Side-chain changes in a minibinder designed against a DUF192 domain-containing protein

The target, a DUF192 domain-containing protein from Heliomicrobium, has the sequence: MLTPLYQLAIEPHGAAARLLLPVWVDLADSFWRRLRGLLDETVLPPDRGLLLTPCNQIHTVGMGFSIDALYLDGQGVIVDMDEALPPGRLGRRRSGAWSTLELAAGTASRLALQKGHRLRFTPA

The starting design, a 64-residue minibinder, has the sequence: FEEAIRIVLDYAETPEEVRLFKRILPLVFKLFTPETRSAFFDMLLRWIPADEAASGGGGSRRRR

Backbone model:
Amino acid sequence: MLTPLYQLAIEPHGAAARLLLPVWVDLADSFWRRLRGLLDETVLPPDRGLLLTPCNQIHTVGMGFSIDALYLDGQGVIVDMDEALPPGRLGRRRSGAWSTLELAAGTASRLALQKGHRLRFTPA
Amino acid sequence: FEEAIRIVLDYAETPEEVRLFKRILPLVFKLFTPETRSAFFDMLLRWIPADEAASGGGGSRRRR
């Protein structure tokens, strides 16, 4: 079990303050961490995520569960997403994305995350 | 495919990294069409750090 480095936050439209979300995010910032992704996990808890950076395309090869993938630009803005992406897939490349946040399938809907929302990663 | 595989394996520094790649590689060939396999390897090559990818000796290529 990895100790998460960040807590997810959303920056509300037109506001200066961040709203903390109940999701704790680990970082995959190397080639091998991005390749491994969530491969060794049997489940991703609804309060956990993995941020792959830099990353504008993901895979689910070897995984046993579906995920939500949120594609973020360099400012943390959601520019696209794959909801409930099944195992054994290669996601489409999103040339506008700098990083990709992987969440348990259904989390984006549950937290009402949408394209255009700005996400922040606050040290946990 | 063969050259991308060689590049990724040359990038690996530990036995654990090699084992991870060799675990994933058969699944890629089992699950994907040739076009999707190519896209997968293109993705991996883009993940290699820009400094390392850019450090190939510039554009000077005089041969003797």

The site includes a target helix that presents F31, W32, R34, L35 and R36, together with loops bearing L39 and D40, Q57 to G62, and G88 to R93. The binder covers it with three helices. The first lies against target F31 and W32, the second runs from W32 past L35 and L39 to V61, and the third spans L90, H59 and F31. All structures and binding effects described here are computed estimates that await experimental confirmation. Each trial mutates the parent sequence, meaning the best design so far, and is compared with it. Mutated positions always belong to the binder.

With R to E at position 46, in the third helix, the binder of the first trial is expected to bind about as tightly as the parent sequence. The arginine hydrogen-bonds to target Q57 and rests against target R93, despite their like charges. Glutamate gives up the hydrogen bond and forms a salt bridge with R93. The gain and the loss may roughly cancel, and the mutation is not retained.

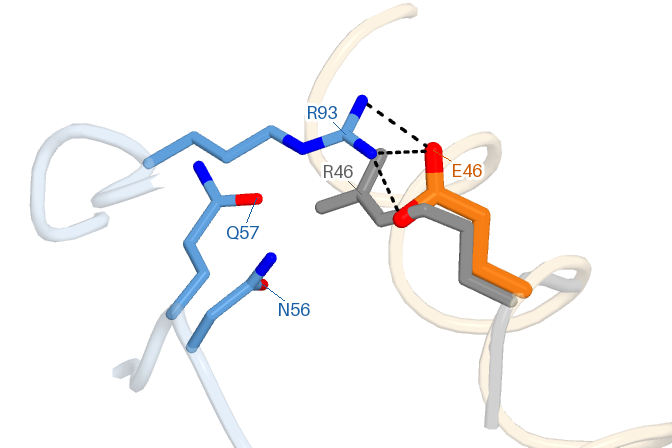
R to E at position 46 near target N56, Q57 and R93, with the old side chain in gray, the new one in orange and target residues in blue. These views use one predicted model apiece and draw its polar contacts as dashes; the description keeps to bonds found in a majority of the models.

When the second trial combines F to Q at position 21, F to M at position 40 and M to A at position 43, predicted binding gets far worse. In the parent sequence, binder F21 lies against target W32, F40 against target H59 and L90, and M43 against target Q57, I58, H59 and L90. The variant cannot be placed reliably on the target. Removing so much hydrophobic bulk is a plausible cause, although the share of each mutation is unknown.

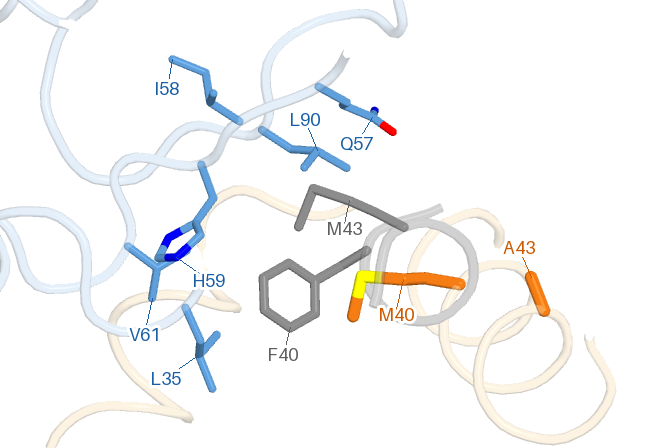
F to M at position 40 and M to A at position 43, laid onto the parent's pose near target Q57, I58, H59 and L90.

The third trial, with E to D at position 17, R to A at position 23 and R to M at position 46, is of interest because it is predicted to impair binding. Aspartate keeps the contact with target W32. Alanine loses both the salt bridge to target D40 and the contact with target L39, while methionine stays against target R93 but cannot reproduce the hydrogen bond to Q57. Two polar interactions thus disappear without replacement, which may explain the decline.

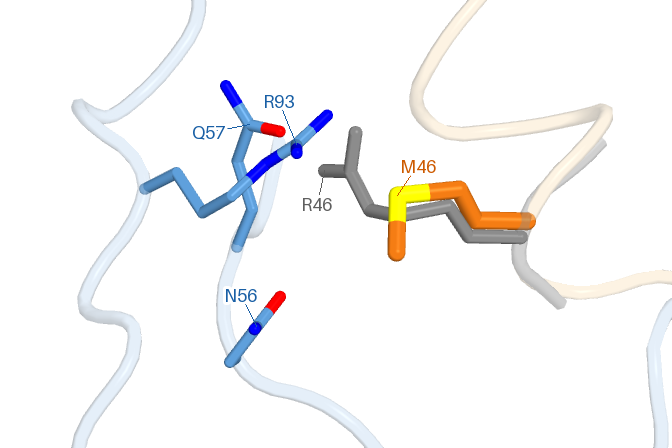
R to M at position 46 near target N56, Q57 and R93.

The fourth trial's binder, with A to L at position 12, L to V at position 31 and M to I at position 43, is a much weaker predicted hit than the parent sequence. Originally, binder A12 sits in a loop against target W32, and binder L31 only grazes target V61 and G88. No dependable complex emerges for the variant. Leucine may crowd the tryptophan, or the branched isoleucine may fit poorly where flexible methionine reaches target Q57 to H59.

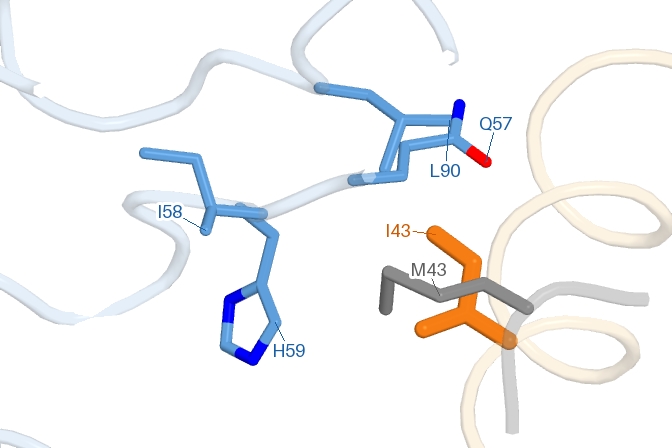
M to I at position 43 near target Q57, I58, H59 and L90.

Under the fifth trial's A to K at position 12, E to D at position 17 and L to F at position 44, interaction with the target is predicted to be strongly disfavoured. The original residues at positions 12 and 17 touch target W32, and binder L44 touches target F31. The variant's placement is again uncertain. Larger side chains at positions 12 and 44 could obstruct these aromatic rings, but neither is tested alone.

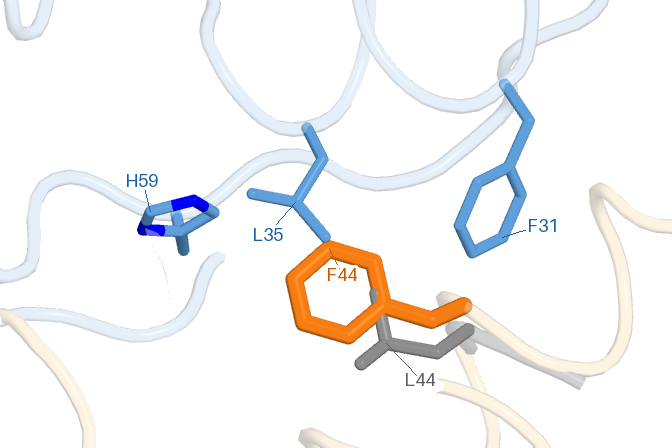
L to F at position 44 near target F31, L35 and H59.

With V to A at position 8, E to Y at position 17 and L to M at position 27, the sixth trial's binder is expected to bind about as tightly as the parent sequence. Alanine only brushes target F31 and W32, which valine contacts firmly, and binder Y11 loses both rings as well. Tyrosine 17 remains on W32, while methionine extends from target V61 to G62. Either the first helix's contacts are partly dispensable or the other mutations compensate. The starting design remains the parent sequence.

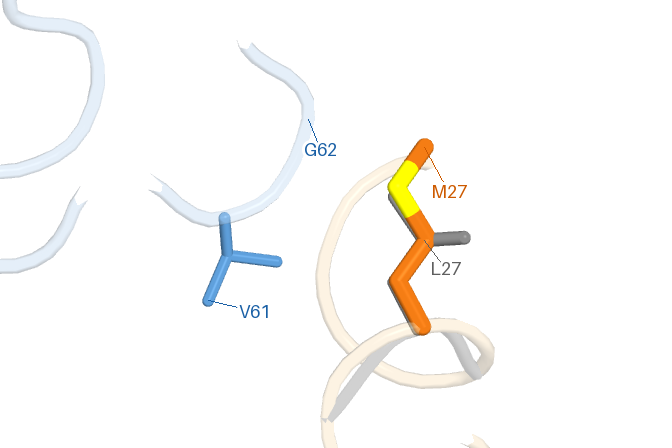
L to M at position 27 near target V61 and G62.

When the seventh trial introduces F to M at position 1, L to A at position 44 and I to L at position 48, predicted binding gets better. Position 1 has no lasting contact with the target in either form, and positions 44 and 48 lie against target F31 both before and after. A smaller side chain beside a differently branched one may seat this ring more comfortably, but the unchanged contacts cannot establish that or single out one mutation. All three enter the parent sequence.

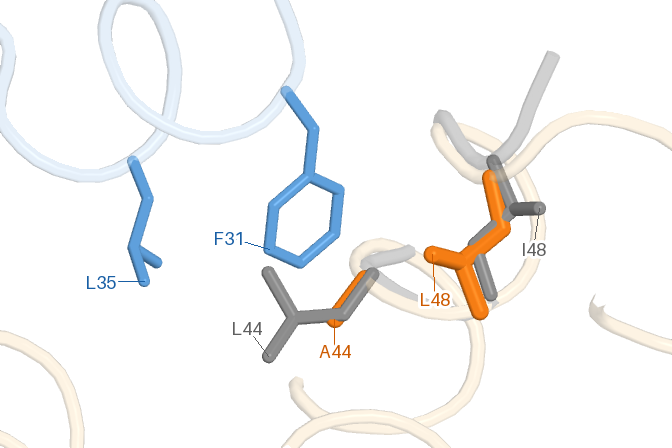
L to A at position 44 and I to L at position 48 near target F31 and L35.

The eighth trial, V to Y at position 28, merits attention because it is predicted to impair binding severely. The valine, in the second helix, meets target V61 in a compact aliphatic contact. With tyrosine, no reliable bound arrangement is found, suggesting that this space cannot accommodate a large ring with a polar tip.

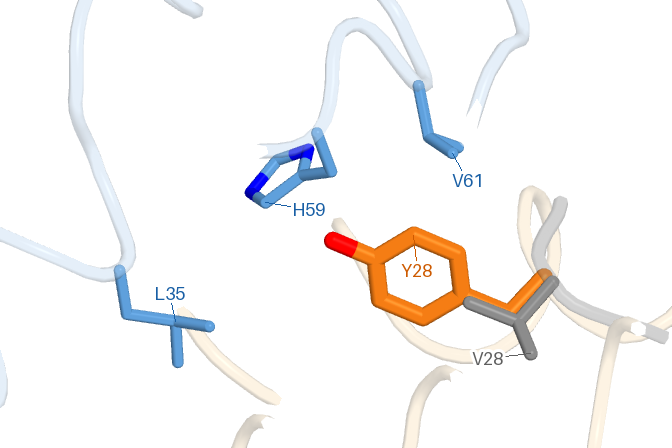
V to Y at position 28 near target L35, H59 and V61.

The ninth trial's binder, with L to M at position 20, is a weaker predicted hit than the parent sequence. From the second helix, leucine rests on target L35 and R36. Methionine keeps these partners and also reaches target W32 and L39, so the contacts alone do not explain the decline. The more flexible chain may cost more to immobilise, or may fill the space less snugly.

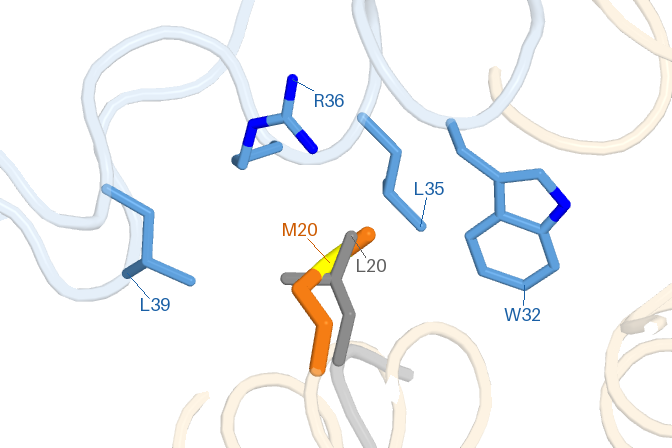
L to M at position 20 near target W32, L35, R36 and L39.

Under the tenth trial's F to Y at position 21, interaction with the target is predicted to be strongly disfavoured. Phenylalanine lies against target W32, and adding just a hydroxyl leaves the binder without a credible placement. The position probably needs a wholly nonpolar ring, since a buried hydroxyl requires both room and a hydrogen-bonding partner.

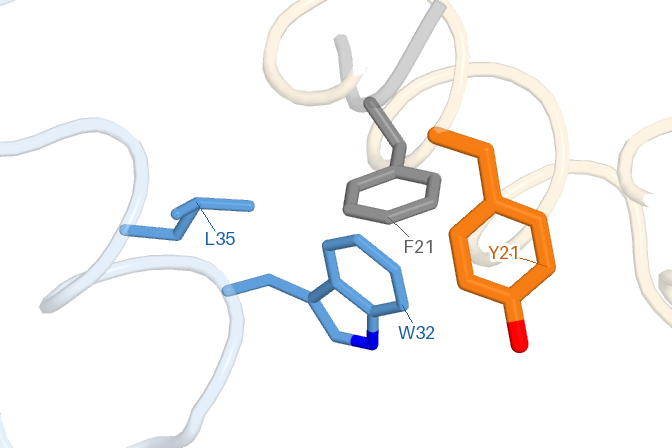
F to Y at position 21, laid onto the parent's pose near target W32 and L35.

With P to R at position 49, the eleventh trial's binder is expected to bind more tightly. Neither residue holds a steady contact with the target, but neighbours in the third helix gain some. Binder W47 now reaches target C55, and binder D51 rests on target S30 and hydrogen-bonds to the backbone of target F31. Proline lacks the amide hydrogen that helical bonding requires, so its removal may let this end of the helix settle against the target. The mutation joins the parent sequence.

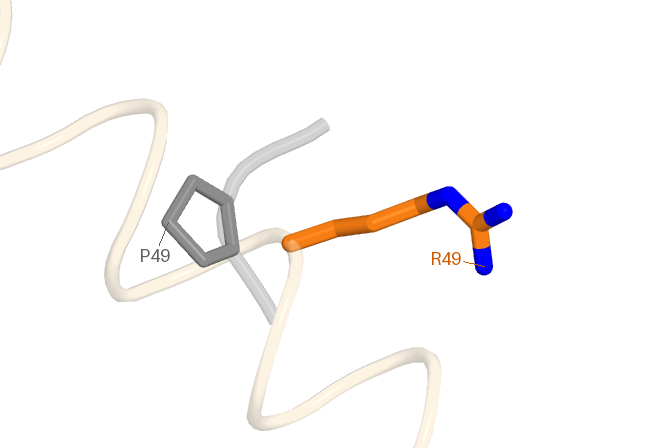
P to R at position 49, with no target residue close enough to be drawn.

When the twelfth trial repeats R to E at position 46 in the updated parent sequence, predicted binding stays about where it was. As before, a salt bridge to target R93 replaces the hydrogen bond to target Q57 and the proximity of like charges. The two arrangements appear roughly equivalent in both backgrounds, and arginine is kept.

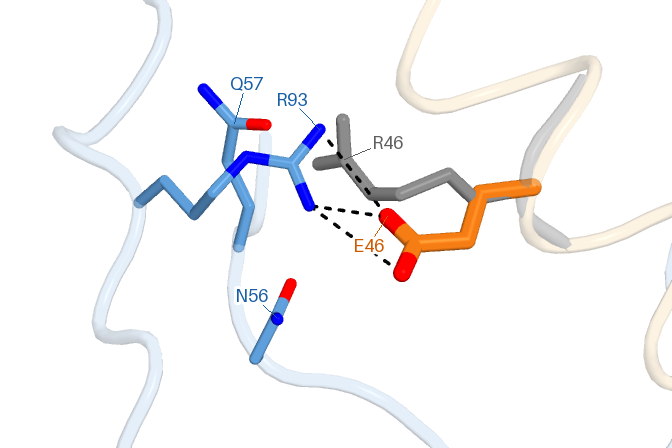
R to E at position 46 in the updated parent sequence, near target N56, Q57 and R93.

The thirteenth trial, with Y to F at position 11, R to E at position 23 and F to I at position 32, is notable because it is predicted to impair binding greatly. Phenylalanine 11 preserves the contacts with target F31 and W32. Glutamate 23 loses the arginine's salt bridge to target D40, its contact with target L39 and its hydrogen bond to that residue's backbone, and it may be repelled by D40. Isoleucine 32 no longer reaches target V61, G88, R89 or L90, all of which the original loop phenylalanine touches. The latter two mutations are the likelier causes, though their effects cannot be separated.

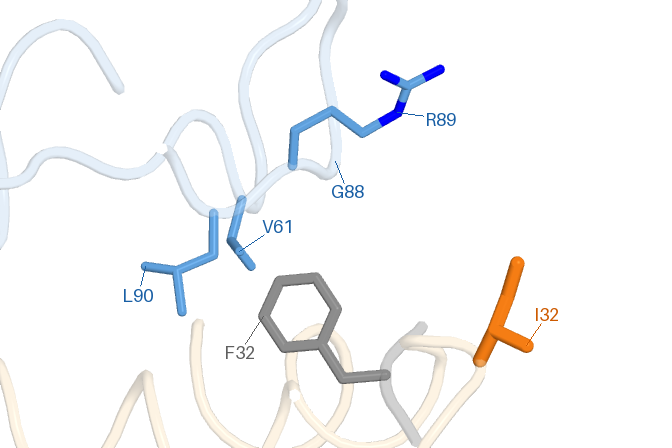
F to I at position 32 near target V61, G88, R89 and L90.

The fourteenth trial's binder, with L to A at position 20, F to K at position 21 and M to S at position 43, is a far weaker predicted hit than the parent sequence. The original side chains cover target L35 and R36, W32, and the patch around H59 and L90, respectively. Their replacements are smaller or more polar, and the variant has no trustworthy placement, consistent with a loss of hydrophobic packing across the site.

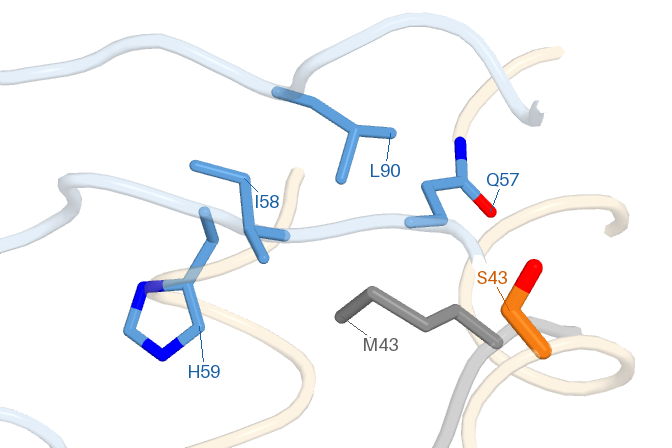
M to S at position 43, laid onto the parent's pose near target Q57, I58, H59 and L90.

Under the fifteenth trial's L to G at position 20, I to M at position 24 and A to T at position 44, interaction with the target is predicted to be strongly disfavoured. Glycine abandons target L35 and R36 and scarcely meets L39. Methionine keeps target L35 but exchanges L39 for H59 and V61, and threonine only skims target F31 and L35, whereas alanine sits against F31. Binder F21 gains a contact with target L35, evidently too little to compensate. Glycine may both leave a cavity and loosen the second helix, but the other mutations could contribute.

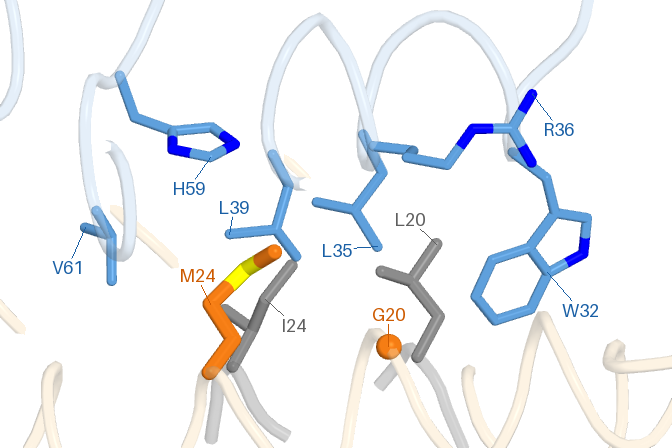
I to M at position 24 and L to G at position 20 near target W32, L35, R36, L39, H59 and V61.

With F to L at position 41, the sixteenth trial's binder is expected to bind about as tightly as the parent sequence. Neither side chain makes a persistent contact with the target from this part of the third helix, which probably explains the tolerance. The mutation is not carried forward.

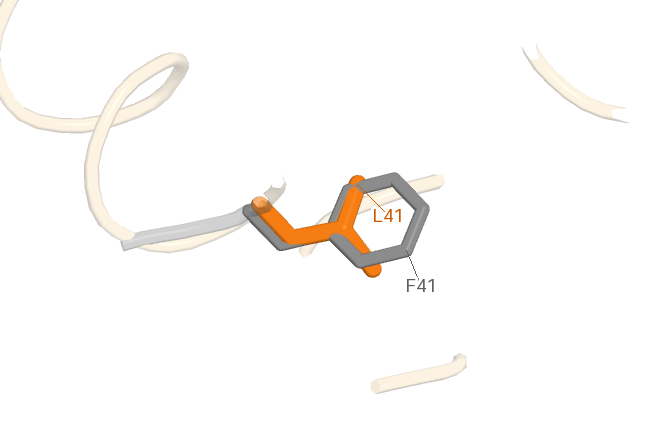
F to L at position 41, with no target residue close enough to be drawn.

The best design overall is that of the eleventh trial, with the sequence: MEEAIRIVLDYAETPEEVRLFKRILPLVFKLFTPETRSAFFDMALRWLRADEAASGGGGSRRRR

It differs from the start by F to M at position 1, L to A at position 44, I to L at position 48 and P to R at position 49. It is predicted to bind far better than the starting design, and its interface is modelled with confidence. In this complex, binder D51 also forms a salt bridge with target R34, and binder R64 rests on target R33.

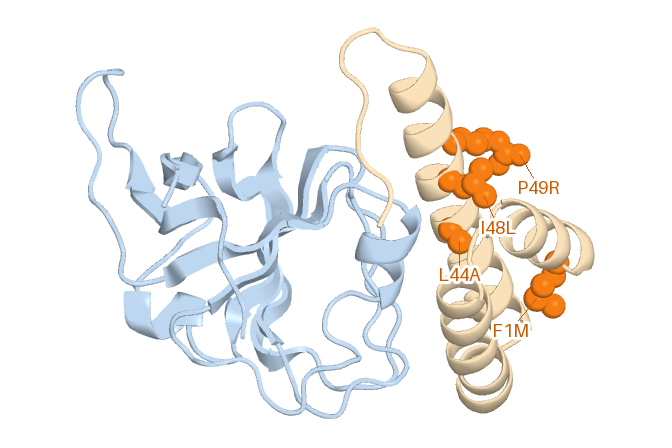
The whole final complex, with the target in pale blue, the binder in pale orange and the side chains that differ from the start as orange spheres.

Taken together, the predictions favour a closely fitted hydrophobic surface. Single mutations support leucine at binder position 20 against target L35 and R36, phenylalanine at 21 against target W32, and a compact aliphatic residue at 28 against target V61. Combined mutations suggest, less directly, keeping binder A12 small and retaining I24 on target L35 and L39, along with F32, F40 and M43 around target L90. Target F31 is well served by binder A44 and L48, alongside W47, which is never varied and also makes a backbone hydrogen bond with target R34.

Among the polar positions, the predictions favour arginine at 23 facing target D40, and either arginine or glutamate at 46 near target Q57 and R93. They also favour arginine over proline at 49, which appears to bring binder D51 onto the target. They argue against tyrosine at 21 or 28, against stripping bulk from several hydrophobic anchors together, and against choosing a side chain merely because it touches more of the target.